# Designing a minibinder for a bacterial response regulator

The target is a bacterial response regulator transcription factor.

Target sequence: MTDSKTILIIEDEKVILHTLKDFLEVEGYDVLIAGNGLVALELLNNTPMPDLLLLDMKMPKMNGWEFARAYSENFKERAPIIVATAAVDAEQRARDVNAIDWVEKPFNLDILLEKIKKYTFQ

Starting binder: MSEEERAIEIRELIAQLLERAEEIKNGGASDEAKRAFREAARELLQLLYEREQEEEEEEREEEQ

Predicted starting complex, target first:
């Protein structure tokens, strides 16, 4: 048990961000947070690549699609993305950004954790 | 639940989570304390996302 996994959460609502961070840390993950896509890109330039990104699709300034485009353009080796979205066509939105999976809001934290474990091989 | 009742509950849950997080950070937290923290976090996130979903539904209705 020497290798914890790192999750980057990209979400504009501060309470959601910090609550998710605390939740995942209790579950044994290291967590990085970004309040918007631009902060997320800057953070990714200054840290080792996380093991997984949790991306909120609806954000002001730089939405999830704009982030995903810049992400693919600026990083050759990229962690997989799980998108969080309330859209009725969540699967198509996940495909649009090349996400590996999605969760529909409001989502059960146990389901989110199950997917995180799946894609971080825990 | 009304929007006012939800806002009050959100504030109370935030206060609970901050207090519980400090206890866990200081060490010695029991498994029961960690479970209570997780349940409070789950409840808070559910309320926040439900609020967000309602705002999105209102936006769609206004676009109609």
């Amino acid at each position: 048990m020497t290798d914890s996994k790192t999750i980057l959460i990209i979400e504009d609502e501060k309470v959601i961000l910090h609550t998710l961070k605390d939740f995942l840390e209790v579950e044994g993950y290291d967590v990085l947070i970004a309040g918007n896509g631009l902060v997320a890109l800057e953070l990714l330039n200054n840290t080792p690549m996380p093991d997984l990104l949790l991306l909120d699709m609806k954000m002001p300034k730089m939405n999830g699609w704009e982030f995903a485009r810049a992400y693919s353009e600026n990083f050759k080796e990229r962690a997989p993305i799980i998108v969080a979205t309330a859209a009725v066509d969540a699967e198509q939105r996940a495909r649009d950004v090349n996400a590996i999976d999605w969760v529909e809001k409001p989502f059960n934290l146990d389901i989110l954790l199950e997917k995180i474990k799946k894609y971080t091989f825990q | 639940m009304s929007e006012e009742e939800r806002a009050i509950e959100i504030r109370e849950l935030i206060a609970q989570l901050l207090e519980r997080a400090e206890e866990i950070k200081n060490g010695g937290a029991s498994d029961e304390a960690k479970r209570a923290f997780r349940e409070a976090a789950r409840e808070l996130l559910q309320l926040l996302y439900e609020r967000e979903q309602e705002e999105e539904e209102e936006e769609r209705e206004e676009e109609q």

Every structure and binding outcome here is a computational prediction, and none comes from an experiment.

## Contacts with the target's Thr19, Val26 and Lys105

Problem: Each candidate is built on the template, the best design so far. Is replacing binder Phe37 with Gln predicted to give a stronger binder or a weaker one?

Solution: A weaker one. Phe37, on helix 2, rests against the target's Asp22 and Val26, while Gln only grazes Val26. The broad ring probably covers this surface better than a slim polar chain.

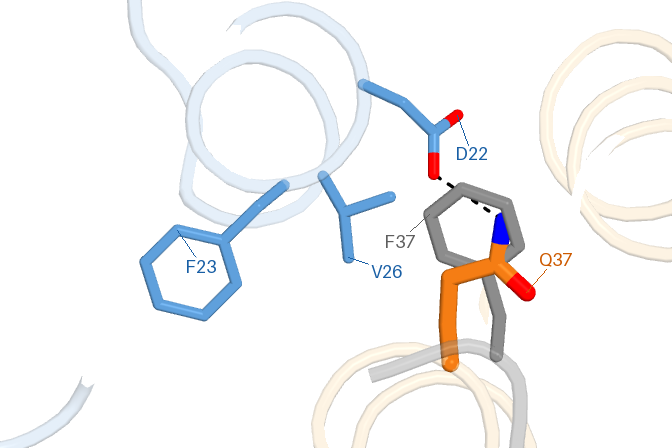
Phe37 to Gln, with the old side chain gray, the new one orange, and target Asp22, Phe23 and Val26 blue. Dashes in these pictures mark polar contacts in a single prediction; the text follows the consensus of the predictions, so the two can differ.

Problem: Do Leu17 to Glu and Glu52 to Gln together strengthen predicted binding?

Solution: No, it stays about the same, and the template stands. On helix 1, Glu17 meets the like-charged target Asp22. Gln52 escapes the target's acidic Glu11 and Asp56 but trades a salt bridge with Lys105 for a hydrogen bond. Gains and losses may cancel.

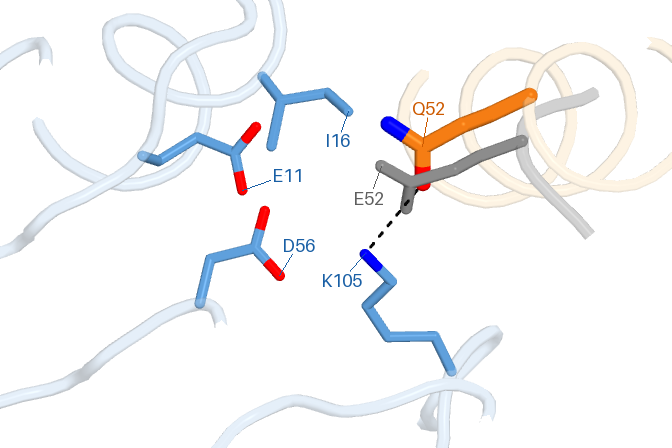
Glu52 to Gln, with target Glu11, Asp56 and Lys105.

Problem: Does Leu44 to Gln leave modelled binding better or worse?

Solution: Far worse. Leu44 lies against target Thr19, and with Gln the complex cannot be placed reliably. A nonpolar side chain seems important here, perhaps also for holding the binder's helices together.

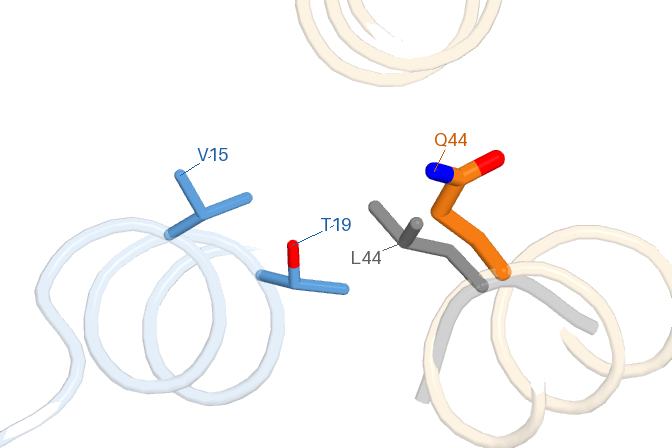
Leu44 to Gln, with target Val15 and Thr19.

Problem: Which better describes the Glu52 to Phe candidate, a stronger predicted binder or a weaker one?

Solution: A weaker one. The salt bridge to target Lys105 disappears, and the ring finds no lasting partner. This charged region probably suits a polar side chain.

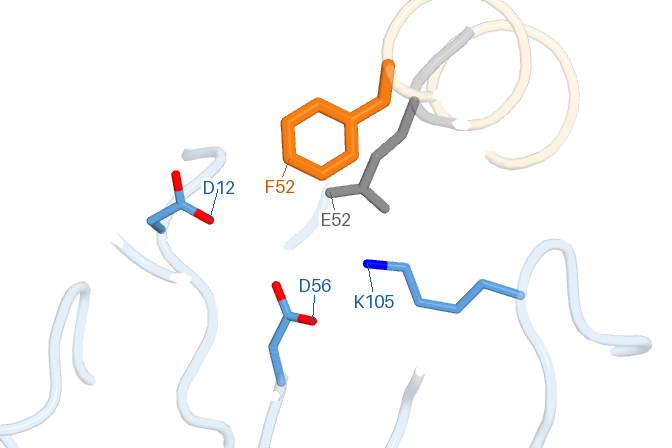
Glu52 to Phe, with target Asp12, Asp56 and Lys105.

## The target's Pro106 loop and its surroundings

Problem: Do Glu9 to Arg, Arg38 to Lys and Tyr49 to Gln strengthen predicted binding?

Solution: Yes, and this candidate becomes the template. Gln49 gives up Tyr's contacts with target Ile16 and Lys105, stays against Pro106 and Phe107, and adds a hydrogen bond to the Phe107 backbone. Lys38 preserves the contacts with target Phe23 and Val26 and the salt bridge to Glu27. Position 9 has no stable contact either way. The new hydrogen bond is a plausible contributor, but no replacement can be credited alone.

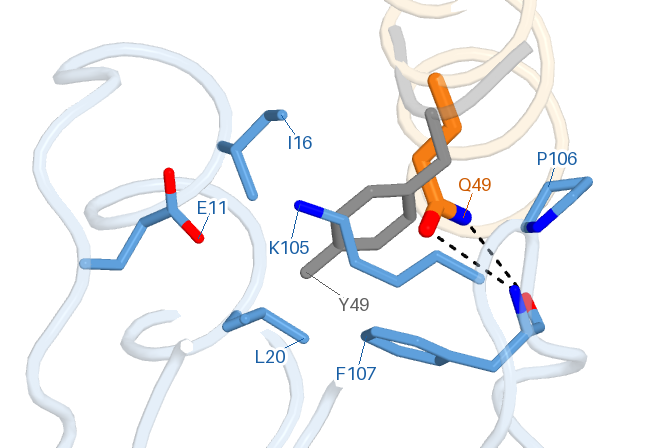
Tyr49 to Gln, with target Ile16, Lys105, Pro106 and Phe107.

Problem: Do Glu52 to Arg and Glu56 to Arg leave expected binding better or worse?

Solution: Neither; it looks about equal, so the template stays. Salt bridges to target Lys105 and Lys58 are lost. Arg52 brushes the target's acidic Asp12 and Glu13, while Arg56 approaches the positive Lys105. With both charges nearby, those bridges may be dispensable.

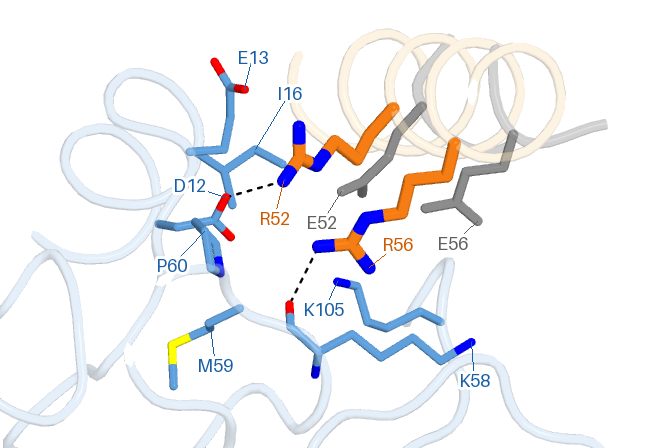
Glu52 to Arg and Glu56 to Arg, with target Asp12, Glu13, Lys58 and Lys105.

Problem: Is the Ala41 to Leu candidate predicted to be a stronger binder than the template, or a weaker one?

Solution: A weaker one. Leu presses against target Thr19, Phe23 and Leu109, which Ala only skims, and binder Ala21 and Lys25 gain contacts. However, the binder loses the links from Phe37 to Val26, Lys38 to Glu27 and Gln49 to Phe107. The extra bulk may shift helix 2 out of place.

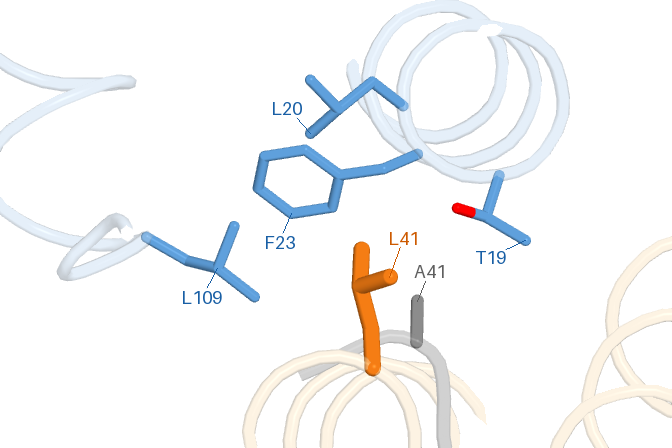
Ala41 to Leu, with target Thr19, Phe23 and Leu109.

Problem: Do Gln46 to Met and Gln53 to Ile strengthen modelled binding?

Solution: Yes, and both enter the template. The glutamines hardly reach the target loop, whereas Met46 settles against Pro106 and Ile53 against Lys105 and Pro106. Nonpolar side chains probably suit the proline ring and lysine's hydrocarbon stem, though their separate contributions are unknown.

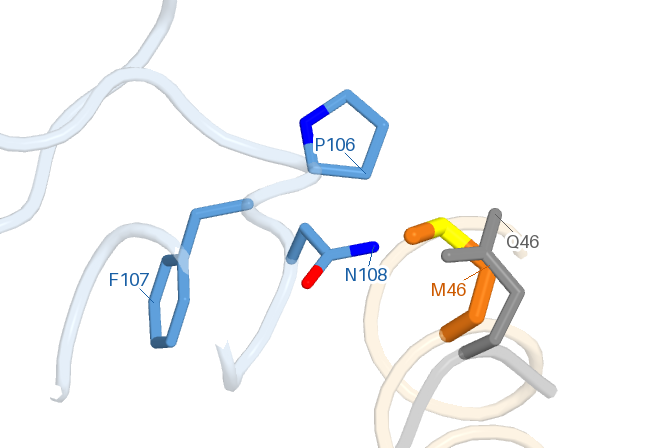
Gln46 to Met, with target Pro106, Phe107 and Asn108.

## Along the target helix from Val15 to Glu27

Problem: Do Lys34 to Val, Leu48 to Phe and Glu56 to Arg leave predicted binding better or worse?

Solution: Neither; it is about equal, and none is kept. Val34 loosens the contact with target Val26, Phe48 adds Glu13 to its partners Val15 and Ile16, and Arg56 turns attraction to Lys58 into repulsion. Elsewhere, binder Lys25 gains salt bridges to target Asp22 and Glu25, and binder Glu52 moves clear of acidic neighbours, possibly compensating.

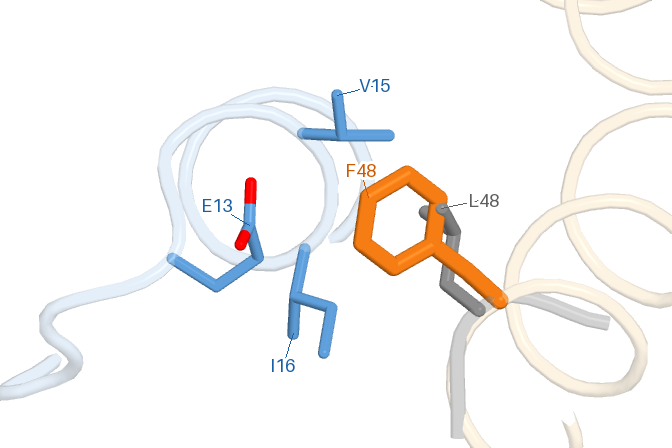
Leu48 to Phe, with target Glu13, Val15 and Ile16.

Problem: Should Lys38 to Asn give a stronger or a weaker binder in the model?

Solution: A weaker one. Asn still meets target Phe23 but loses Val26, and the salt bridge to Glu27 becomes a hydrogen bond. The length and positive charge shared by Lys and Arg probably serve this site better.

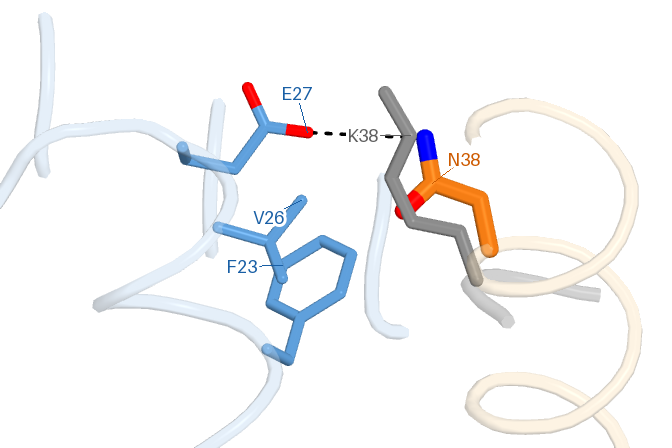
Lys38 to Asn, with target Phe23, Val26 and Glu27.

Problem: Does Leu48 to Phe alone strengthen predicted binding?

Solution: No, binding gets far weaker. The ring again reaches target Glu13, Val15 and Ile16. Some neighbours gain contacts, but binder Arg42, Leu45 and Met46 lose their packing against target Asp110, Phe107 and Pro106, respectively. The ring may tilt the helix, although the contacts do not establish why it is tolerated alongside Val34 and Arg56.

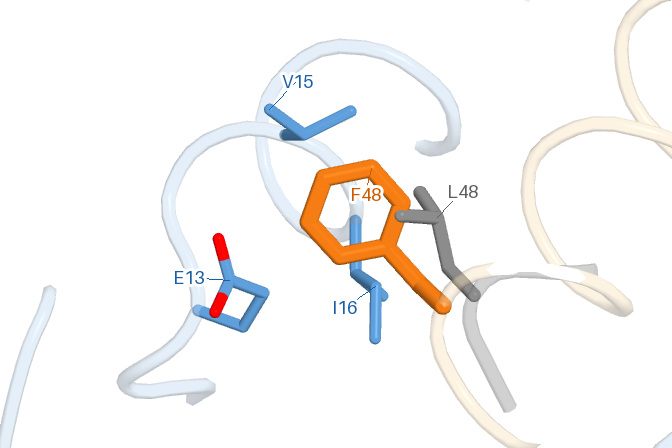
Leu48 to Phe as a single replacement, with target Glu13, Val15 and Ile16.

Problem: Do Phe37 to Lys, Ala41 to Met and Arg42 to Tyr leave expected binding better or worse?

Solution: Far worse, with no dependable bound arrangement. The candidate removes the ring against target Asp22 and Val26, adds bulk beside Phe23, and removes the arginine that lies on Leu109 and pairs with Asp110. Any of these could contribute.

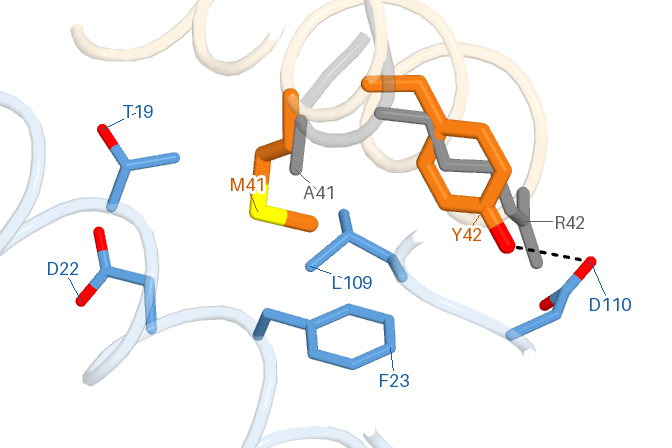
Arg42 to Tyr and Ala41 to Met, with target Phe23, Leu109 and Asp110.

Problem: Is the Leu45 to Val candidate a stronger predicted binder or a weaker one?

Solution: A stronger one, and the new template. Val keeps target Phe107 and Leu109, releases Ile16 and Leu20, and picks up Thr19. Binder Gln49, Glu50 and Ile53 gain packing against target Lys105, Pro106 and Ala86, respectively. The smaller side chain may let the helix sit closer.

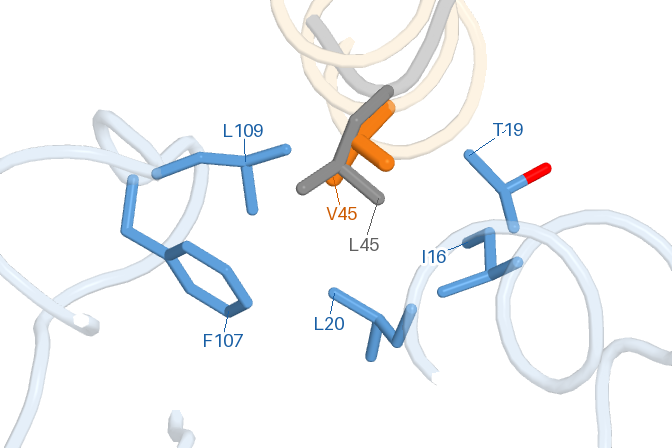
Leu45 to Val, with target Ile16, Thr19, Leu20, Phe107 and Leu109.

## The binder's helix 1 and the start of helix 2

Problem: Does Leu17 to Ala strengthen modelled binding?

Solution: Yes, and it joins the template. Leu17 lies against target Thr19, while Ala makes no lasting contact, so the contacts do not explain the gain.

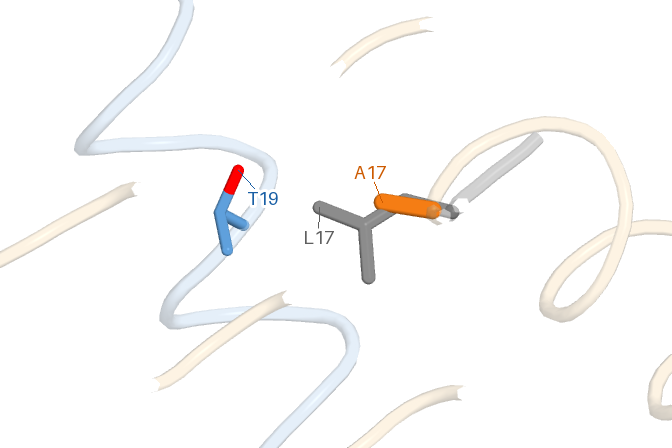
Leu17 to Ala, with target Thr19.

Problem: Does Asp31 to Glu leave predicted binding better or worse?

Solution: Neither; it looks about equal, and Asp stays. Both side chains carry the same charge, and neither engages the target steadily.

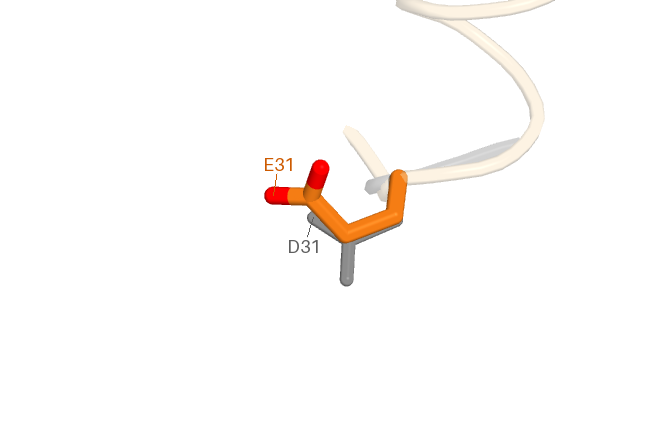
Asp31 to Glu, with no target residue near enough to draw.

Problem: Is Glu39 to Ser expected to give a stronger binder or a weaker one?

Solution: Neither; it binds comparably, and Glu stays. This position holds no steady target contact, which may be why losing its charge matters little.

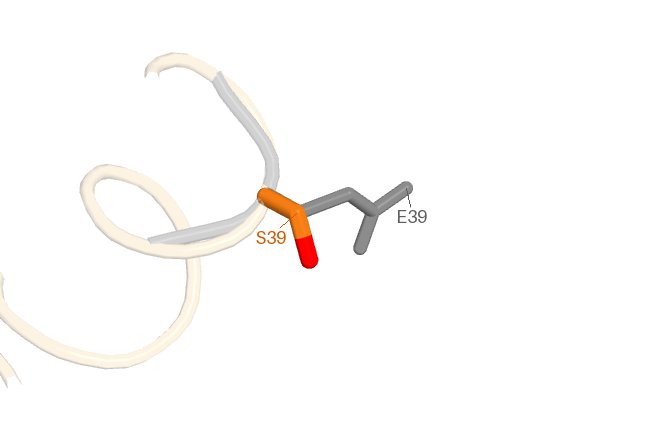
Glu39 to Ser, with no target residue within drawing range.

## What the target wants

The best design carries Arg9, Ala17, Lys38, Val45, Met46, Gln49 and Ile53. It is predicted to bind far better than the starting binder, with a confidently modelled interface.

Final binder: MSEEERAIRIRELIAQALERAEEIKNGGASDEAKRAFKEAARELVMLLQEREIEEEEEEREEEQ

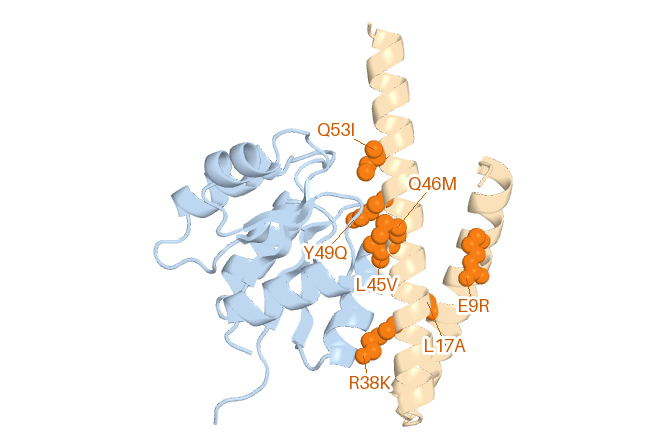
The final complex, with the target pale blue, the binder pale orange and the replaced side chains as orange spheres.

Binder helix 2 carries most of the interface. The predictions favor a closely fitted nonpolar core: Phe37 against target Phe23 and Val26, Leu44 and Leu48 near Val15, a small Ala41, and Val45 against Thr19, Phe107 and Leu109. On helix 1, they prefer Ala to Leu at position 17.

Along the target's Pro106 loop, they favor nonpolar Met46 and Ile53, with Gln49 hydrogen bonding to the Phe107 backbone, though each is tested only in combination. A long, positive side chain at binder position 38 suits target Glu27, and binder Arg42 pairs with Asp110. Charge at binder positions 52 and 56 appears more flexible.

The predictions argue against Gln at binder position 37 or 44, extra bulk at 41, Phe alone at 48, Asn at 38 and Phe at 52. A larger side chain can add local contacts while costing others along the helix.